A binder at this site on glutathione S-transferase from Actinomycetes has to deal with mixed chemistry: aromatic and aliphatic side chains lie among acidic residues, an arginine and exposed loop backbone. Covering the greasy parts risks stripping water from the polar ones.

Target sequence: MSRIYHLAEPADWAAAQRSGAYRISTRGRSLEDEGFIHASDEHQWPVVRRSFYADVAGDLLLLEIDPDLLSHQVIREVGNPETGEEFPHIYGPITPGAVVAVRTIRAPHDGVGQPAAPVG

Starting nanobody (VHH): QLQLVESGGGLVQAGGSMRLSCAASGTISSTKMGWHRQAPGKQRELVARINRATTKYDDSVKGRFTISRDNTKNTVYLQMNSLKVEDTAVYYCAAEFHVLGEGPGDIEYWGQGTQVTVSS

All structures and outcomes here are computed, and none has been confirmed by experiment. Numbering runs sequentially along each chain, without an antibody scheme, and every mutation is in the binder.

Round 1 changes R to E at position 52 in CDR2, plus L to F at 100 and G to I at 101 in CDR3, and is predicted to be deleterious. Originally, R52 rests on target Y91 and L100 sits among target H38, V48, F52 and F87. The variant cannot be placed reliably, so contacts offer no explanation. The starting design remains the current lead.

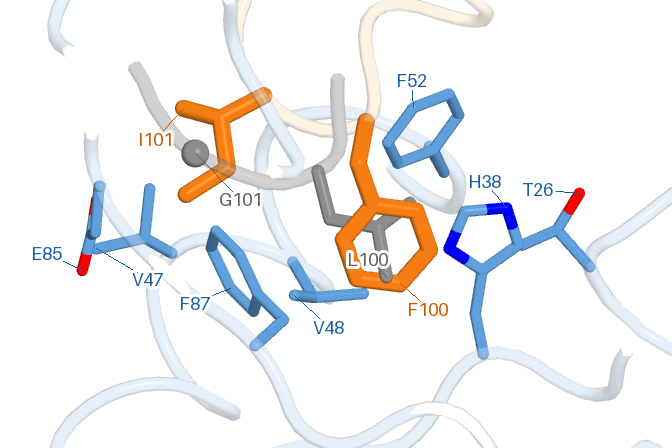
L to F at position 100 and G to I at 101 near target H38, F52 and F87, with old side chains gray, new ones orange and target residues blue. Dashes in these pictures mark polar contacts in a single prediction; only those that persist from model to model count as bonds in the text.

Round 2, T to P at position 31 in CDR1, is expected to help. Threonine has no consistent partner, whereas proline lies against target F36 and H89. Its rigid, nonpolar ring probably suits those aromatics and may steady the loop. Binder A53 and F97 also gain contacts with target Y91 and V78, respectively. This becomes the current lead.

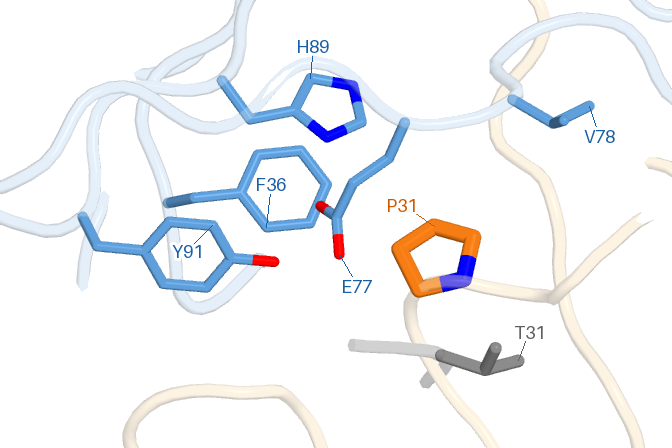
T to P at position 31, beside target F36 and H89.

Round 3 combines K to N at position 32, A to V at 53, L to Y at 100 and E to G at 102, with a neutral prediction. N32 trades a salt bridge to target E34 for a hydrogen bond to its backbone. Y100 hydrogen-bonds to target N80 but leaves H38, V48 and F87. Gains and losses may cancel, and nothing is kept.

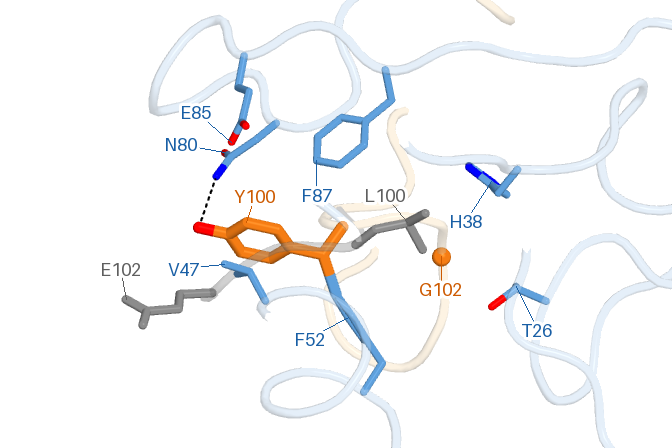
L to Y at position 100 and E to G at 102, near target H38, F52 and N80.

In round 4, I to V at position 28 is expected to make little difference and is dropped. The shorter CDR1 side chain keeps target V78 but loses P81, apparently at little cost.

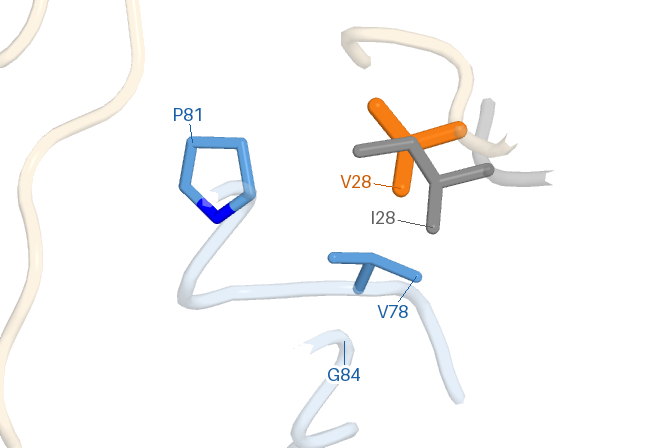
I to V at position 28, with target V78, P81 and G84.

Round 5, P to K at position 31 and R to V at 52, gives a much poorer predicted binder. It removes the proline on target F36 and H89, and the arginine that now touches target I75 and Y91 and pairs with E77. No dependable binding geometry emerges, so the cause stays unresolved.

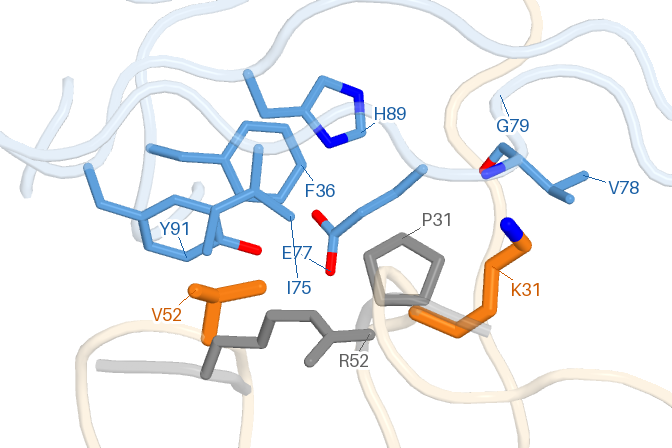
P to K at position 31 and R to V at 52, laid onto the earlier design's pose near target F36, E77 and Y91.

Round 6 tries I to Y at position 28 and S to T at 29, which is predicted to be neutral. Tyrosine keeps target V78 and P81 and reaches G84, T29 finds no stable partner, and binder P31 loses target H89. The current lead stands.

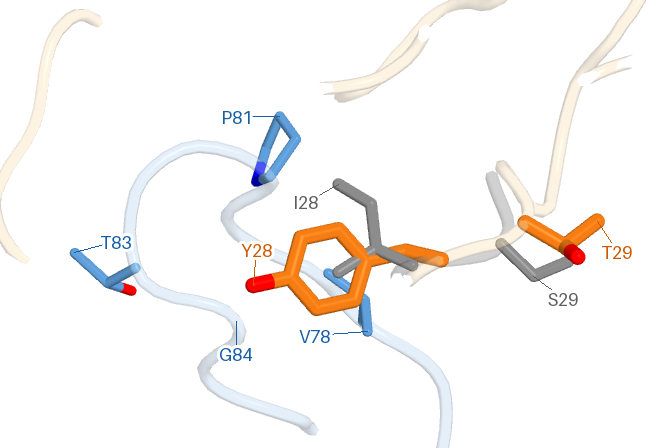
I to Y at position 28 and S to T at 29, near target V78, P81 and G84.

Round 7 makes A to V at position 53, F to W at 97, L to Y at 100 and E to S at 102, and is expected to give a stronger binder. W97 covers target G79 and P81 and hydrogen-bonds to the V78 backbone, which a phenylalanine ring cannot do. Y100 keeps leucine's partners and adds target T26. V53 stays on target Y91, while S102 only grazes the surface. No single mutation can be credited, and all four enter the current lead.

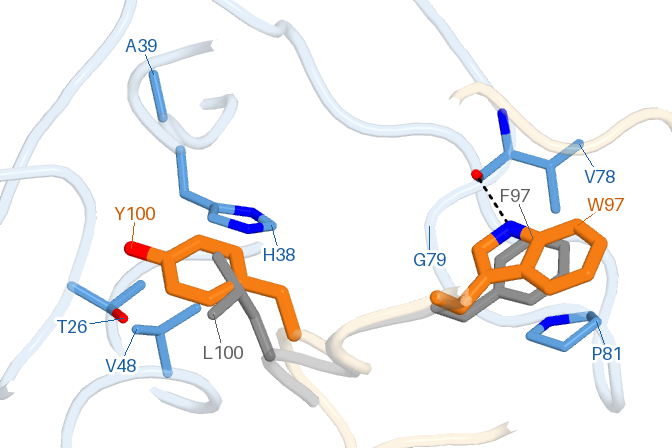
L to Y at position 100 and F to W at 97, with target T26, H38, V78 and P81.

Round 8, R to Y at position 52 and V to I at 99, is expected to hurt and is discarded. Y52 retains target I75 and Y91 but loses the E77 salt bridge, while I99 touches target N80 as valine does. These contacts do not establish which mutation is responsible.

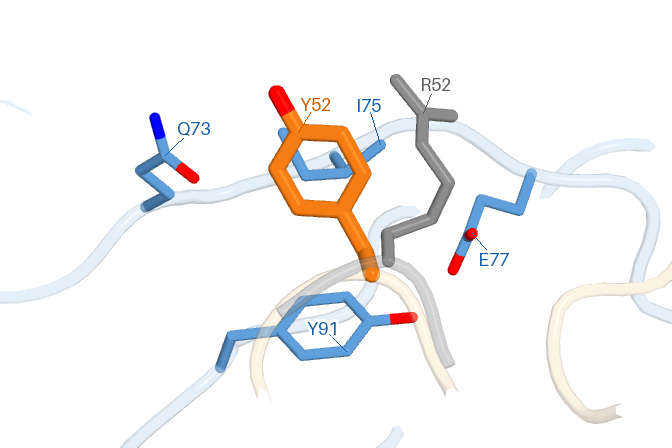
R to Y at position 52, beside target I75, E77 and Y91.

Round 9 joins R to Y at position 52 with Y to R at 100 and G to E at 101, and is predicted to be neutral. The bridge to target E77 goes again, but R100 preserves most of tyrosine's packing and hydrogen-bonds to target H38. E101 hydrogen-bonds to target N80 and touches F87, though it nears the like-charged E85. These effects may offset one another, and the current lead is unchanged.

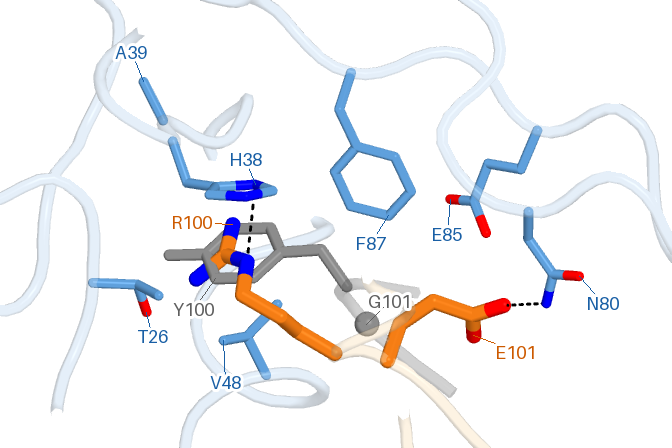
Y to R at position 100 and G to E at 101, near target H38, N80 and E85.

In round 10, H to S at position 98 is expected neither to help nor to hurt, and is not adopted. Serine gives up packing against target R29 and F52 but keeps the R29 hydrogen bond and adds one to E34, which may compensate.

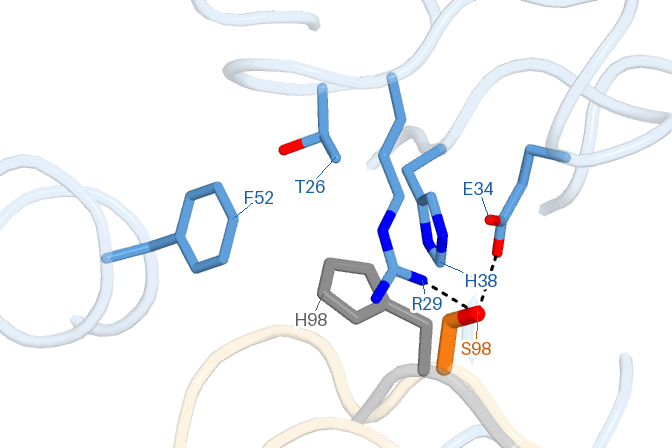
H to S at position 98, among target R29, E34 and F52.

Round 11, I to Y at position 28 and K to H at 32, is predicted to be beneficial. Y28 again reaches target G84. Lysine pairs with target E34 but sits near the positive R29, whereas histidine hydrogen-bonds to E34 and lies against it and F36. Relief of repulsion is plausible, although N32 also removes that charge in the neutral round 3. Both mutations carry forward, with their contributions unseparated.

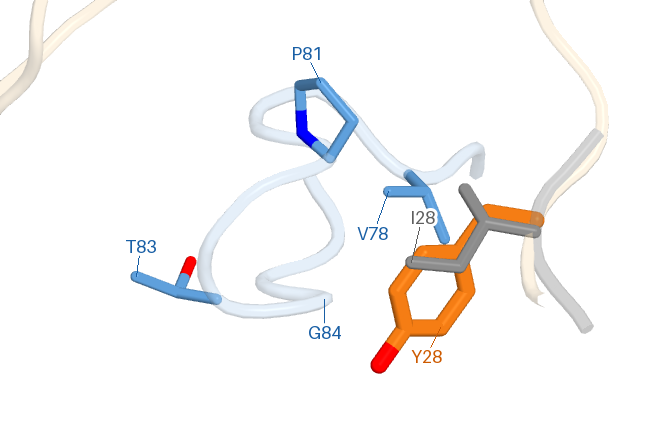
I to Y at position 28, against target V78, P81 and G84.

Round 12 brings V to W at position 53, V to A at 99, Y to N at 100 and D to S at 106, and is expected to hurt greatly. N100 hydrogen-bonds to target T26 but abandons A39, F52 and F87, and S106 loses the salt bridge to target R29. Either loss could matter. W53 stays on target Y91, and A99 shifts from target N80 to F52. None is kept.

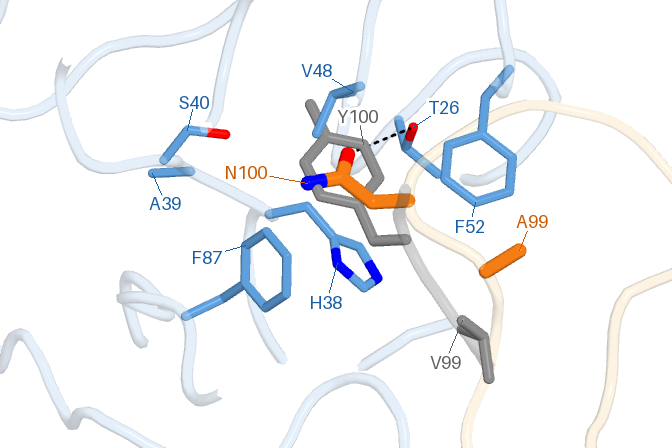
Y to N at position 100 and V to A at 99, with target H38, F52 and F87.

Round 13, Y to T at position 28 and R to Y at 52, yields a far poorer predicted binder and is rejected. T28 loses target P81 and G84, Y52 cannot form the bridge to target E77, and binder P104 leaves target E82. Since a small V28 is tolerated in round 4, shortening alone is a doubtful explanation.

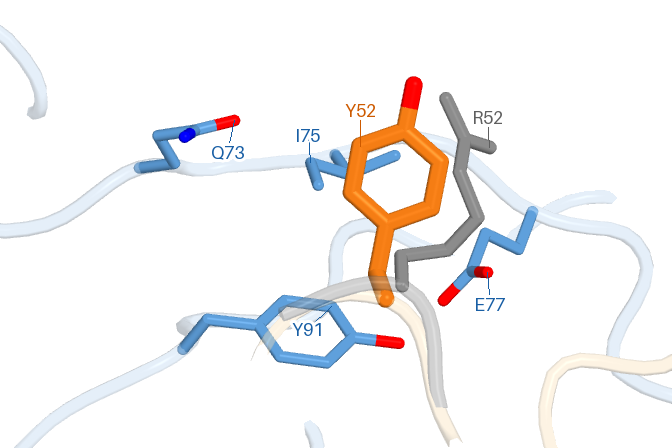
R to Y at position 52, with target Q73, I75, E77 and Y91.

Round 14 changes S to I at position 29, S to A at 30 and R to A at 52, producing a better predicted binder that becomes the current lead. The contacts do not explain why: I29 only brushes target V78, A30 has no regular partner, and A52 keeps just target Y91. The bridge to target E77 appears dispensable.

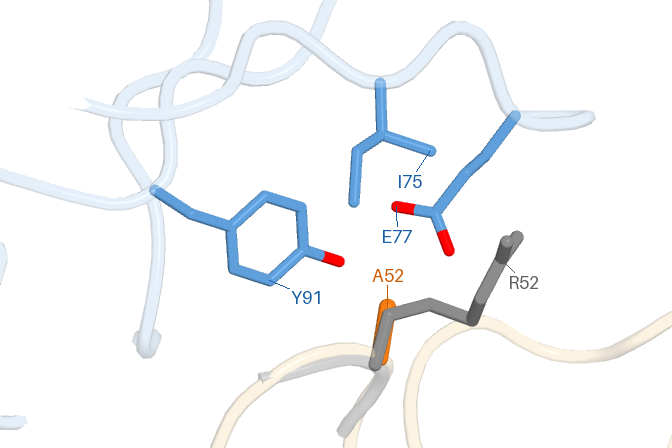
R to A at position 52, near target I75, E77 and Y91.

Round 15 makes P to T at position 31, V to A at 53, W to F at 97 and G to D at 101, and is predicted to be strongly deleterious. T31 loses target H89, F97 loses the hydrogen bond to target V78, and D101 approaches the acidic target E85. A53 still meets target Y91. Several costs may accumulate, and the current lead holds.

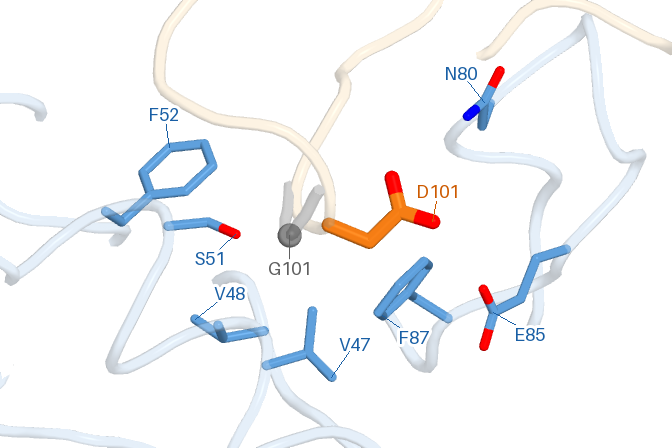
G to D at position 101, near target S51, E85 and F87.

With P to A at position 31, P to R at 104, D to S at 106 and I to P at 107, round 16 is expected to give a much weaker binder. A31 keeps target F36 but not H89. The CDR3 mutations forfeit their packing against target P81 and E82 and the salt bridge to R29. This widespread loss probably explains the drop, and the set is discarded.

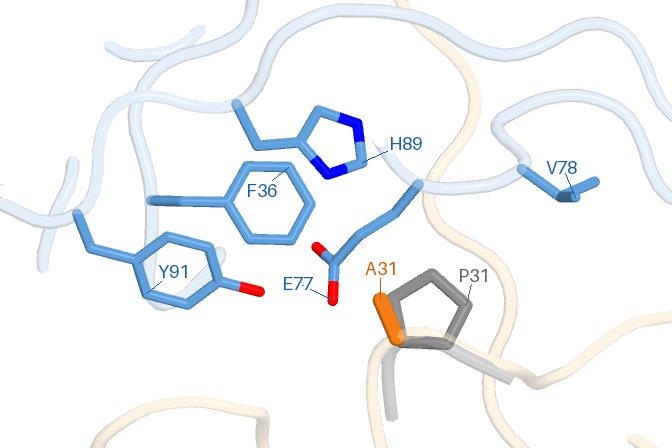
P to A at position 31, beside target F36 and H89.

Round 17, W to F at position 97 and G to D at 101, is expected to hurt badly, even without round 15's other mutations. The hydrogen bond to target V78 disappears, D101 nears target E85 despite bonding to N80, and binder H98 loses its hydrogen bond to target R29. Repulsion may contribute, but E101 is tolerated alongside R100 in round 9, so context seems to matter.

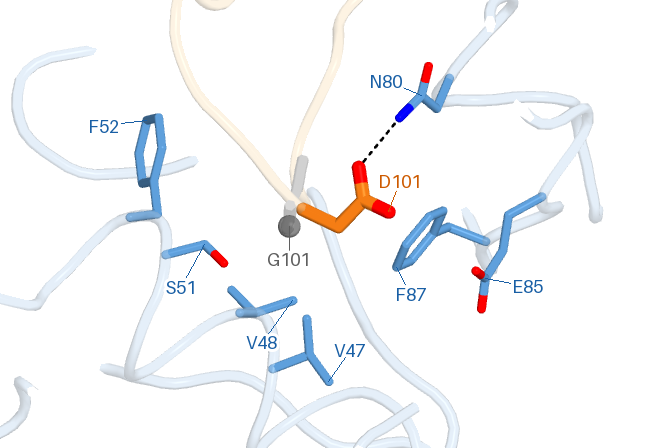
G to D at position 101, with target S51, N80 and E85.

The best design overall comes from round 14 and is a far better predicted binder than the start. It carries Y28, I29, A30, P31, H32, A52, V53, W97, Y100 and S102.

Final sequence: QLQLVESGGGLVQAGGSMRLSCAASGTYIAPHMGWHRQAPGKQRELVARINAVTTKYDDSVKGRFTISRDNTKNTVYLQMNSLKVEDTAVYYCAAEWHVYGSGPGDIEYWGQGTQVTVSS

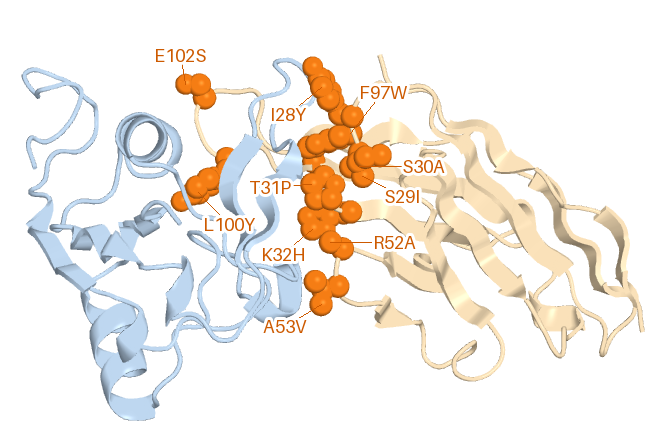
The final complex, with the target pale blue, the binder pale orange and side chains that differ from the start as orange spheres.

The predictions favor a binder that combines ring packing with hydrogen bonds. Proline at 31, against target F36 and H89, is the only gain traced to a single mutation. Favored combinations put tryptophan at 97 and tyrosine at 28 on the target's V78 to G84 stretch, histidine at 32 by target E34, and compact nonpolar residues at 52 and 53 on target Y91. Position 100 appears to need a sizeable side chain among target H38, V48 and F52. Binder D106 and a hydrogen-bonding residue at 98 engage target R29, while binder P104 and I107 cover target E82.

The predictions disfavor combinations that replace P31, shrink position 100, remove D106, or pair F97 with D101. Tyrosine at 52 never appears in an improvement. All these warnings come from grouped mutations, so they apply most firmly to the combinations tried.